This design covers a mostly helical patch on its target, a BLUF domain-containing protein from Amaricoccus sp. The patch mixes oily side chains with charged ones of both signs, and it is bordered by a few strand residues and a positively charged loop. BLUF domains are best known as blue-light sensors. The binder is a 94-residue minibinder that meets the patch with two of its helices, the third and the fourth.

Everything below about structure or binding was computed by a model; none of it was measured in a laboratory.

The target sequence, which may be one domain of a longer protein: MQLVYVSTAAETLRPADLDAIAEVSRRRNEKAGLTGFLLHQGPRFYGVLEGPTRALFARMEAIVTDPRHRRVVVLREDTVTERRFRNWSFGTLPMVPIRPAQGATVEFIRDFARRM

The starting binder: MTLAEQIFNGIKGSEEEIEKYRKEIFKILKENYSNLEEQINFLKSVIRDLFSVLGELPDDPALKKKEKILKELVKKFSKGLDNLYDEYEKEKAQ

The predicted pose of the binder on its target:
Amino acid sequence: MQLVYVSTAAETLRPADLDAIAEVSRRRNEKAGLTGFLLHQGPRFYGVLEGPTRALFARMEAIVTDPRHRRVVVLREDTVTERRFRNWSFGTLPMVPIRPAQGATVEFIRDFARRM
Amino acid sequence: MTLAEQIFNGIKGSEEEIEKYRKEIFKILKENYSNLEEQINFLKSVIRDLFSVLGELPDDPALKKKEKILKELVKKFSKGLDNLYDEYEKEKAQ
Repeated sequence: MQLVYVSTAAETLRPADLDAIAEVSRRRNEKAGLTGFLLHQGPRFYGVLEGPTRALFARMEAIVTDPRHRRVVVLREDTVTERRFRNWSFGTLPMVPIRPAQGATVEFIRDFARRM
Repeated sequence: MTLAEQIFNGIKGSEEEIEKYRKEIFKILKENYSNLEEQINFLKSVIRDLFSVLGELPDDPALKKKEKILKELVKKFSKGLDNLYDEYEKEKAQ
């Protein structure tokens, strides 16, 4: 299963806050067998998560109920035959004026993750 | 109208509503689905639709109690889903 979501930070995040989010998320996702990418841009997070459906629902419950961000919107949910990401990573991007179409969001994030 | 939307529309802000809607959803689940796979799929659908309701909520102080109750329901339904997965794995092991 693959899931794409967007969220908005509840408050302006400092670089140390971003590092803490990335560290906690990496540990939790790796323990759960989840791969993907979390892209931070301005006040927004764009996430792709891949893995077993049970683990994805448990992880999404934690994300959706976390008070540190708001307006968590699931953009896409697909059954996939193979993973698009080998691990779980985090990156920050400068402001991008173009918002990709729903289906193109995963390809955009994957291409960014590959260049890292 | 989804069950998740009906729950949102019915919530007035009392914490008693968490247990009320938990019981109602599990009653529907047990009365309409005898197969664990179908029960899992139903509960996933309810949770998915609750994610959508929460993601579309406006930033309105008047909705804070409703939002809190919905988040607690998501936690209860997520626990129930985890329990159903445990039962499903036991059946596969027999």

On the target, the helical part of the site runs from T53 to T65. R54 carries a positive charge, F57, M60 and V64 are oily, and E61 is acidic. E77 adds a second acid from a strand, and R70 and R71 sit in the loop.

In the starting model, binder helix 3 places K44, I47, R48, F51 and L54 against this surface. R48 pairs with the target's E77, and F51 rests on M60, E61 and V64. Binder helix 4 brings K71, V74, K75, S78 and L81, followed by D82, Y85 and D86, which all gather around the target's R54. In each round, one or two mutations were made to the running best, which at first was this starting design.

Round 1: G55W

G55W in the binder is expected to lower affinity for the target, and by a wide margin. G55 sits near the end of helix 3, with only light contact to the target's R71, V72 and V73. With tryptophan there, the model could not settle on a reliable placement for the binder. The likely reason is size: glycine has no side chain, and the largest one of all may not fit so close to the target. The starting design remained the running best.

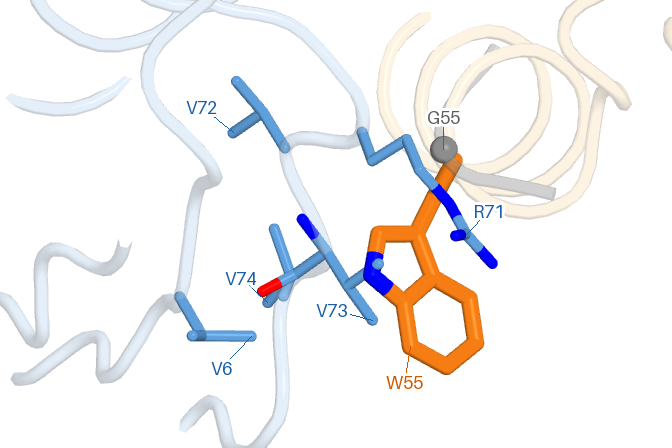
G55W, with the old residue in gray, the new tryptophan in orange and target residues including R71, V72 and V73 in blue, laid onto the earlier pose. In every panel, a dashed line is a polar contact in that particular model; the text goes by what most predictions agree on, which may be fewer bonds.

Round 2: R48E

Judged against the running best, the R48E variant's predicted hold on the target is much looser. R48, in the middle of helix 3, lay against the target's E77 and formed a salt bridge with it. Glutamate reverses the charge, and the modelled complex lost its dependable pose. Two acids facing each other would be expected to repel, which probably explains the drop. The starting design stayed in place.

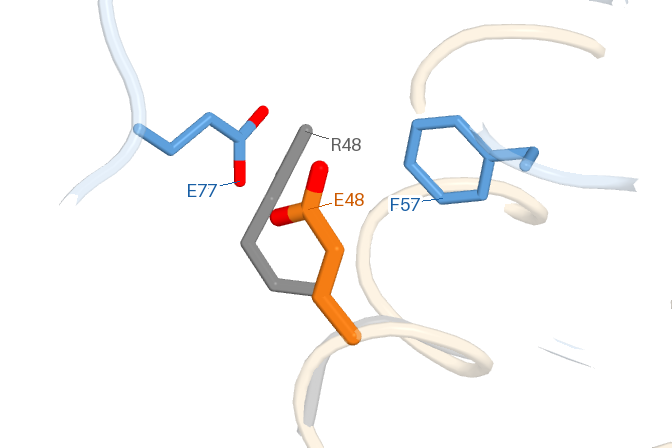
R48E beside F57 and E77 of the target, laid onto the earlier pose.

Round 3: K90E

Under K90E, the predicted affinity of this binder does not move. K90 lies near the far end of helix 4 and had no steady contact with the target, and neither did the glutamate that replaced it. A full charge reversal probably matters little where there is no partner within reach. The mutation was not carried forward.

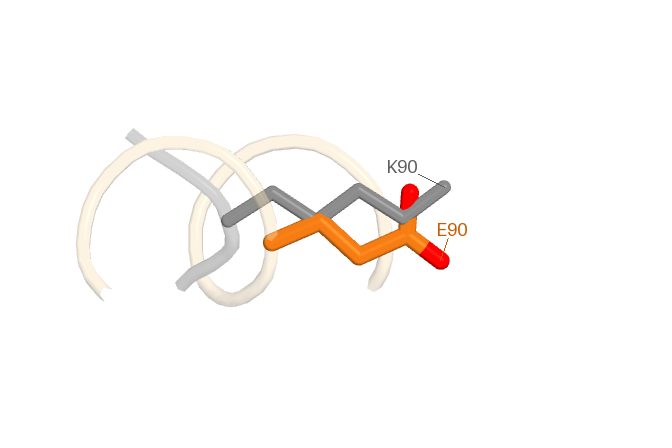
K90E on helix 4, with no target residue close enough to be drawn.

Round 4: R48S

The complex formed by the target and the binder bearing R48S is likely no different from the running best. This was a second look at position 48, now with a small, uncharged side chain. Serine gave up the salt bridge and kept only faint contact with the target's F57 and E77. Elsewhere in the model, the binder's D59 and E67 each gained a salt bridge with the target's R71, which may have compensated. Set beside R48E, this suggests that losing the positive charge is tolerable, while putting a negative one there is not. The starting design was kept.

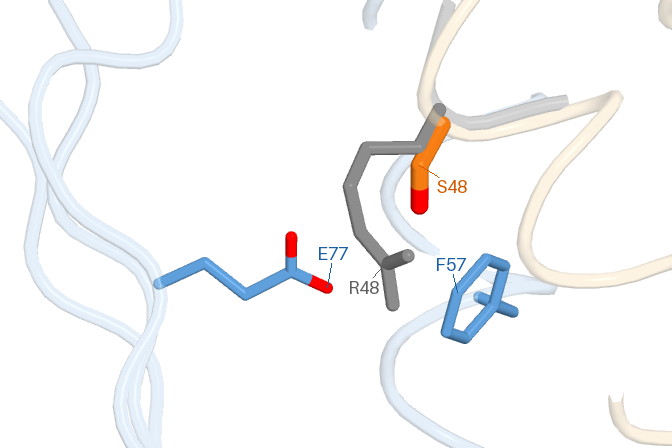
R48S beside F57 and E77 of the target.

Round 5: S78I

The S78I variant was built from the running best. Toward the target, it is predicted to be much the weaker binder. S78 sits midway along helix 4, against the target's E61. Isoleucine is bulkier and cannot hydrogen-bond through its side chain, and with it the model found no trustworthy pose. An oily side chain beside an acid is a plausible mismatch, and its extra bulk may add to the trouble. The starting design was kept.

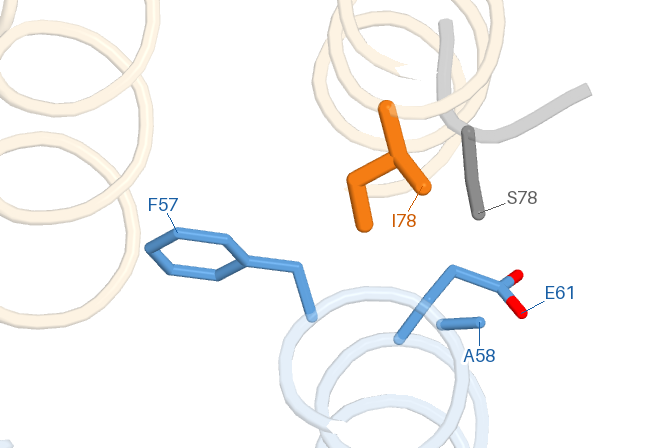
S78I beside F57, A58 and E61 of the target.

Round 6: K44D + K75A

K44D + K75A in the binder is expected to lower affinity for the target substantially. K44, on helix 3, lay along T53 and F57 of the target, while K75, on helix 4, touched T65. The first mutation swaps a positive charge for a negative one, and the second trims a long side chain to a stub. The binder no longer had a reliable modelled position. Both lost contacts could be to blame, and this pair cannot separate them. The starting design was still the running best.

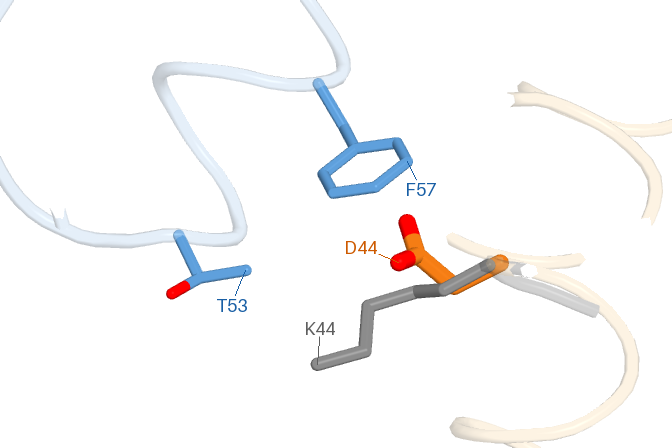
K44D, one of the two mutations, beside T53 and F57 of the target, laid onto the earlier pose.

Round 7: E17D + E87K

Judged against the running best, the E17D + E87K variant's hold on the target is predicted to be neither firmer nor looser. E17 is on helix 2 and E87 on helix 4, and neither had a steady target contact before or after. One mutation shortens an acid and the other reverses a charge, but both happen away from the interface, which fits the flat result. Neither was carried forward.

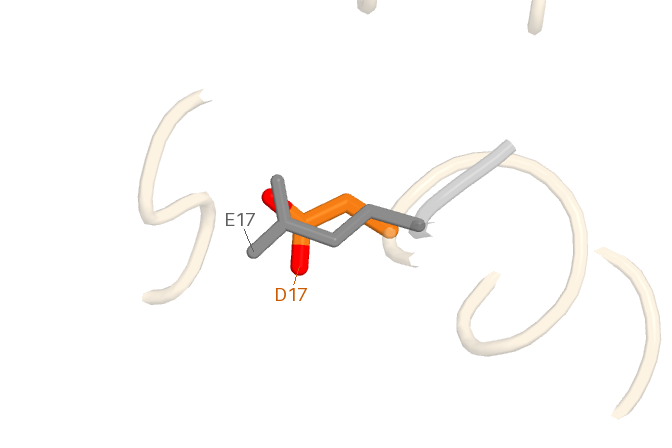
E17D on helix 2, with no target residue close enough to be drawn.

Round 8: F51W

Under F51W, the predicted affinity of this binder moves clearly upward. F51, on helix 3, had rested on M60, E61 and V64 of the target. The tryptophan kept M60 and V64, let go of E61 and reached F57. The neighboring R48 also came to lie against F57, while L54 lost its contact with V64. A larger aromatic side chain probably suits this oily patch by covering more of it. F51W became the running best, so later rounds start from W51.

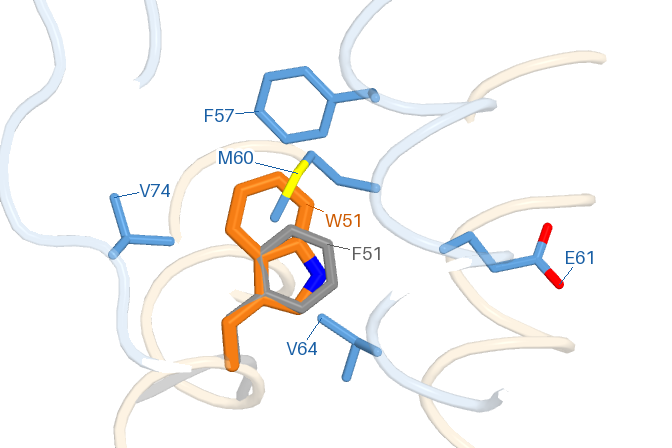
F51W beside target residues including F57, M60, E61 and V64.

Round 9: K75L

The complex formed by the target and the binder bearing K75L is likely far looser than with the running best. K75 had been in contact with T65 of the target. Leucine touched V74 instead, and the whole binder settled into a different pose. Leucine is oily and lacks lysine's charge, so it may favor an oily neighbor over the original polar surroundings. The design with W51 remained the running best.

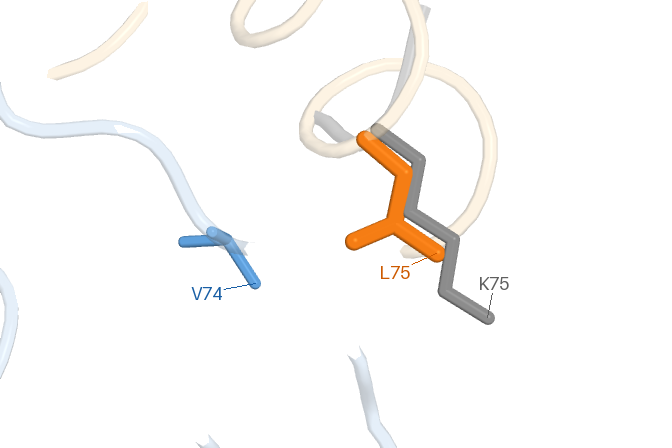
K75L beside V74 of the target, with the old binder laid onto the new pose.

Round 10: K92L

The K92L variant was built from the running best. Toward the target, it is predicted to be neither stronger nor weaker. K92 is close to the binder's tail end and had no steady contact with the target, and leucine found none either. With nothing nearby to touch, the change from charged to oily probably had little to act on. The running best was unchanged.

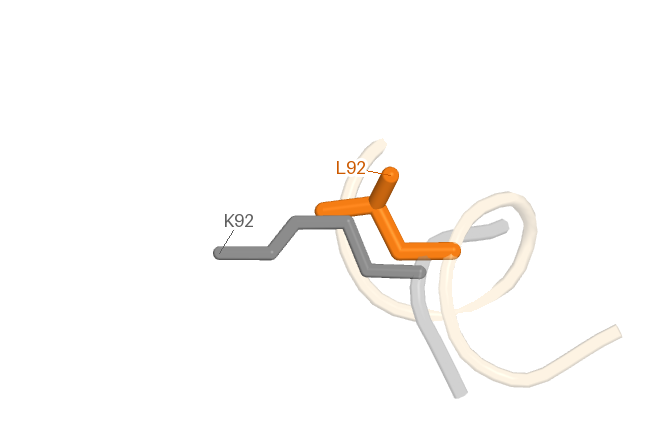
K92L near the end of helix 4, with no target residue close enough to be drawn.

Round 11: W51F + D82A

W51F + D82A in the binder is expected to lower affinity for the target by a large amount. The first mutation restores the original phenylalanine on helix 3. The second removes the acid on helix 4 whose side chain formed a salt bridge with the target's R54; the backbone at that position also hydrogen-bonded to R54. The model lost its reliable pose. Because the starting design held its pose with F51, the missing charge at 82 is the likelier main cause, though D82A was never tried alone. The running best kept both W51 and D82.

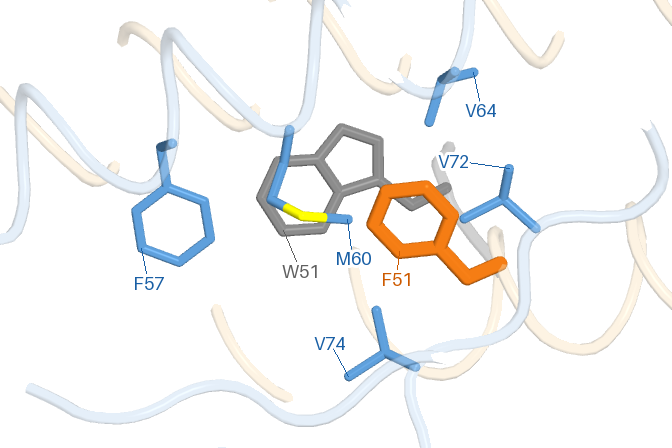
W51F, one of the two mutations, beside target residues including F57, M60 and V64.

Round 12: S78M + E89D

Judged against the running best, the S78M + E89D variant's predicted hold on the target is much looser. M78 touched both F57 and E61 of the target, and D89 formed a new salt bridge with R54, where E89 had made only slight contact. W51 also picked up E61. Against that, R48 lost F57, and K71 and V74 both lost T65. The bulkier residue at 78 may have pushed helix 4 out of place, but the pair does not prove it. The gains on paper did not rescue the design, and the running best stood.

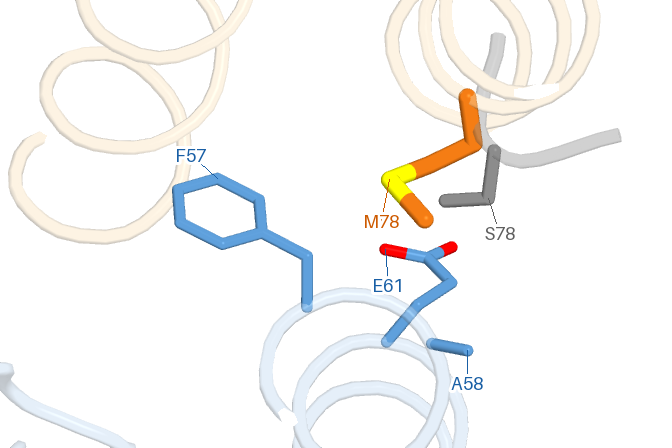
S78M, one of the two mutations, beside F57, A58 and E61 of the target.

Round 13: L57K + K71E

Under L57K + K71E, the predicted affinity of this binder moves sharply downward. L57, in the loop after helix 3, had brushed the target's R71, and K71 on helix 4 had lain against T65. In a shifted pose, the backbone of K57 hydrogen-bonded to R54, while E71 sat against F57 and E77. That leaves an acid close to another acid, a likely source of repulsion, although the share due to each mutation is unknown. The running best was unchanged.

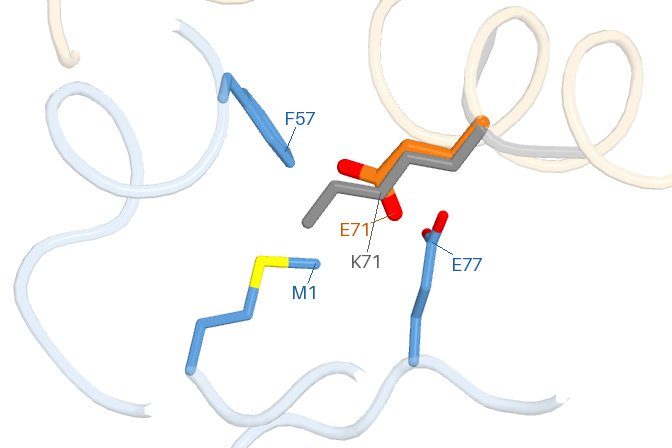
K71E, one of the two mutations, beside M1, F57 and E77 of the target, with the old binder laid onto the new pose.

Round 14: L29M

The complex formed by the target and the binder bearing L29M is likely no different from the running best. L29 belongs to helix 2 and had no steady contact with the target, which was equally true of the methionine. Swapping one oily side chain for another of similar size, away from the interface, is a mild change. It was not carried forward.

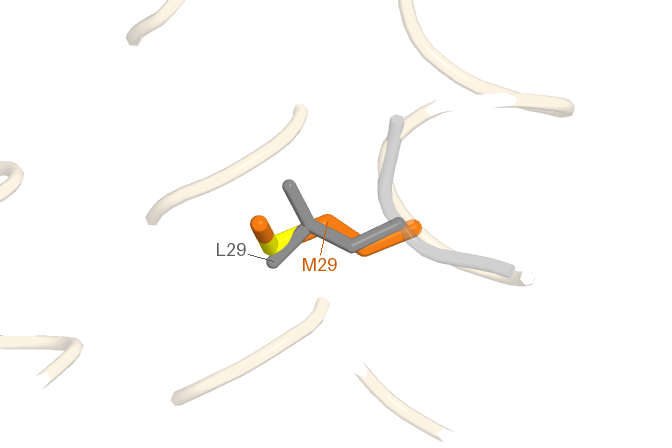
L29M on helix 2, with no target residue close enough to be drawn.

Round 15: P58S + E89L

The P58S + E89L variant was built from the running best. Toward the target, it is predicted to be clearly the stronger binder. P58, in the loop, and E89, late in helix 4, had only slight contacts, with R71 and R54 of the target respectively, and their replacements were no closer. The one recorded gain was K75 settling against E61, where opposite charges may help. That hardly accounts for the improvement, and the credit cannot be divided between the two mutations. Both were carried forward, joining W51 in the running best.

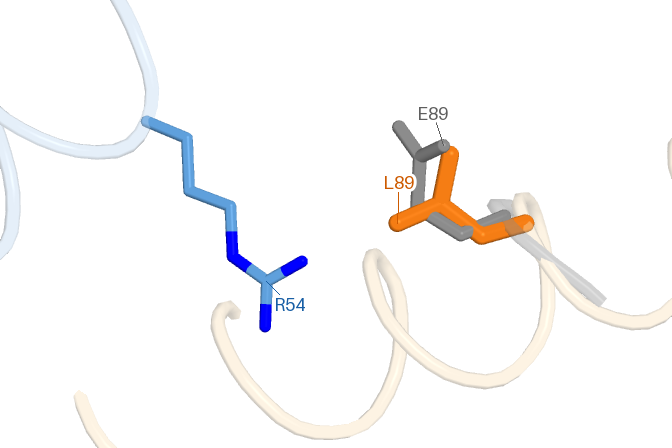
E89L, one of the two mutations, beside R54 of the target.

Round 16: D86S + L89F

D86S + L89F in the binder is expected to lower affinity for the target markedly. D86, on helix 4, formed a salt bridge with the target's R54, and L89 brushed the same arginine. Serine cannot supply the negative charge, and phenylalanine adds bulk nearby. The model no longer gave a dependable pose. Loss of the charge pair is a reasonable suspect, but the two mutations were not separated. The running best kept D86 and L89.

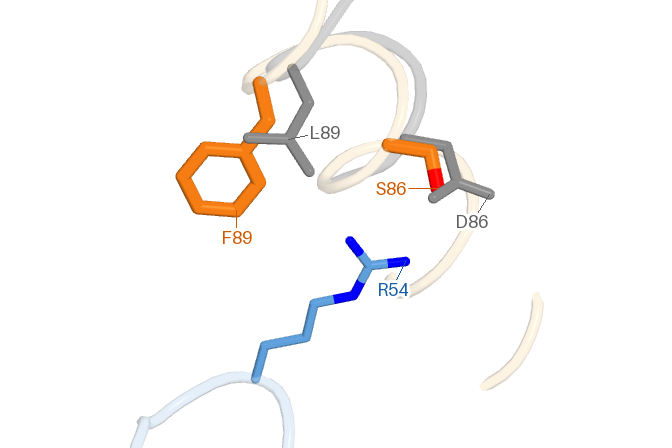
D86S and L89F beside R54 of the target, laid onto the earlier pose.

Round 17: L81I

Judged against the running best, the L81I variant's predicted hold on the target is far looser. L81, on helix 4, lay against the target's F57. Isoleucine is just as oily and has the same number of atoms, yet the model lost confidence in the pose. The two differ only in where the side chain branches, so shape may matter here, but the contacts alone do not explain so large a drop. The running best was unchanged.

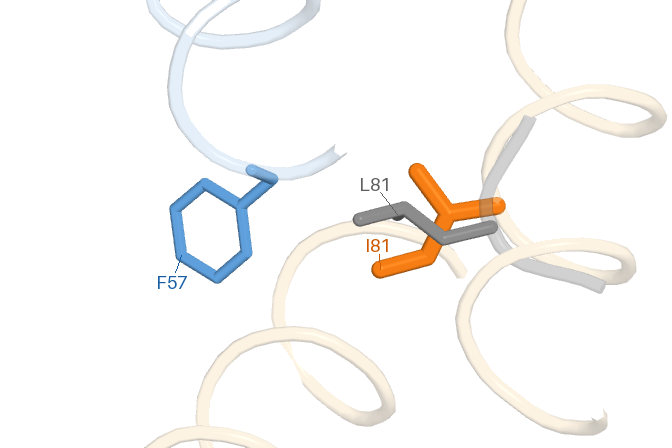
L81I beside F57 of the target, laid onto the earlier pose.

Round 18: Y85S

Under Y85S, the predicted affinity of this binder moves steeply downward. Y85, on helix 4, lay against R54 of the target, between two acids that pair with the same residue. Serine keeps a hydroxyl group but loses the aromatic ring, and no reliable pose remained. The missing ring, with the surface it covered, is the probable cause. The running best kept Y85.

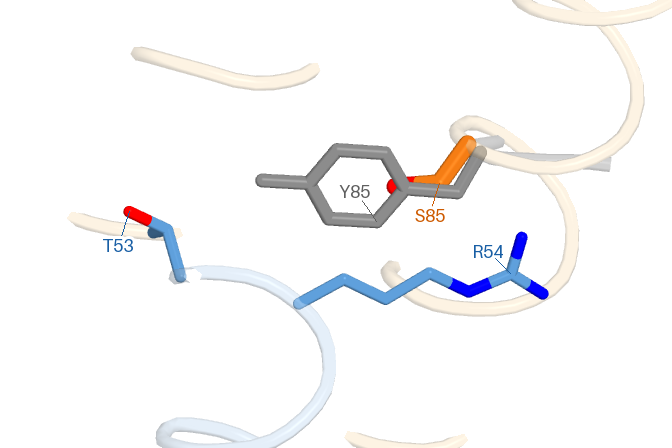
Y85S beside T53 and R54 of the target, laid onto the earlier pose.

Round 19: K71E + Y85L

The complex formed by the target and the binder bearing K71E + Y85L is likely much looser than with the running best. K71 had lain against T65 of the target and Y85 against R54. The pair reverses a charge at one position and replaces an aromatic side chain with a plain oily one at the other. Again, the model could not place the binder with confidence. Either loss might be responsible, and this round does not tell them apart.

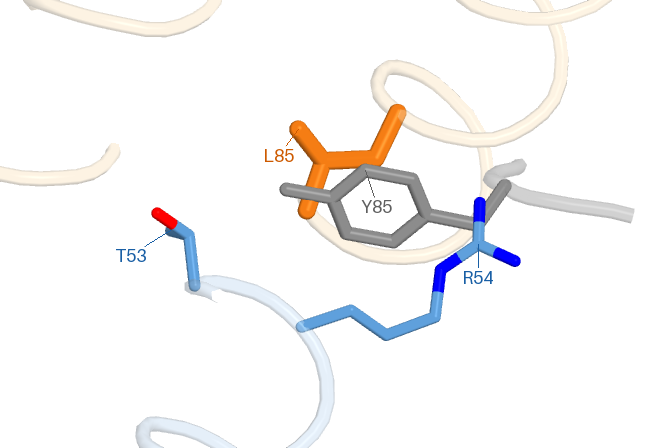
Y85L, one of the two mutations, beside T53 and R54 of the target.

The overall best is therefore the design from round 15, which carries F51W, P58S and E89L and is predicted to bind better than the starting binder: MTLAEQIFNGIKGSEEEIEKYRKEIFKILKENYSNLEEQINFLKSVIRDLWSVLGELSDDPALKKKEKILKELVKKFSKGLDNLYDEYLKEKAQ

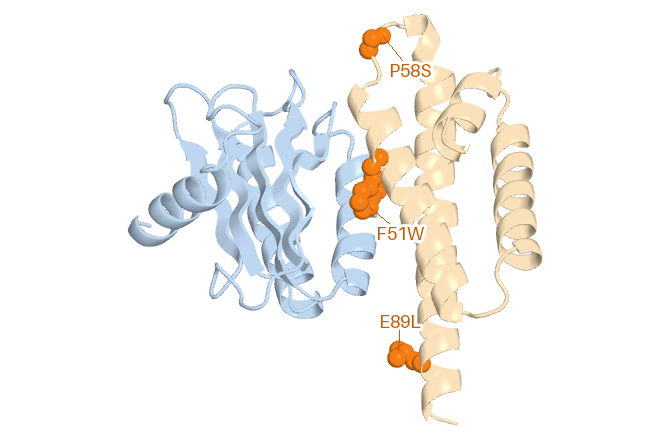
The whole final complex, with the target in pale blue, the binder in pale orange and the side chains that differ from the start as orange spheres.

What this target wants from a binder

The predictions favor a broad aromatic side chain at position 51, over the oily patch of F57, M60 and V64, with tryptophan ahead of phenylalanine. Leucine at 81 also serves F57, and even isoleucine was predicted to do badly there.

Around the target's R54, they favor an aromatic residue at 85 with acids at 82 and 86. Serine at 85 failed alone in the model. The case for the two acids is less certain, because each was removed only alongside another mutation.

Near the target's acids, the binder should avoid adding negative charge. At 48, facing E77, arginine and serine were predicted to do equally well, while glutamate did far worse. Lysine looks preferable to leucine at 75. Lysines at 44 and 71 also seem worth keeping, though their acidic replacements were tested only in pairs.

Bulk needs care too. Serine at 78 was favored over isoleucine, and a pair containing methionine there also fared badly. Glycine at 55 should not become tryptophan.

Changes at 17, 29, 87, 90 and 92, away from the target, made no predicted difference. The joint gain from P58S and E89L shows that positions with slight contact can still matter, for reasons the contacts leave open.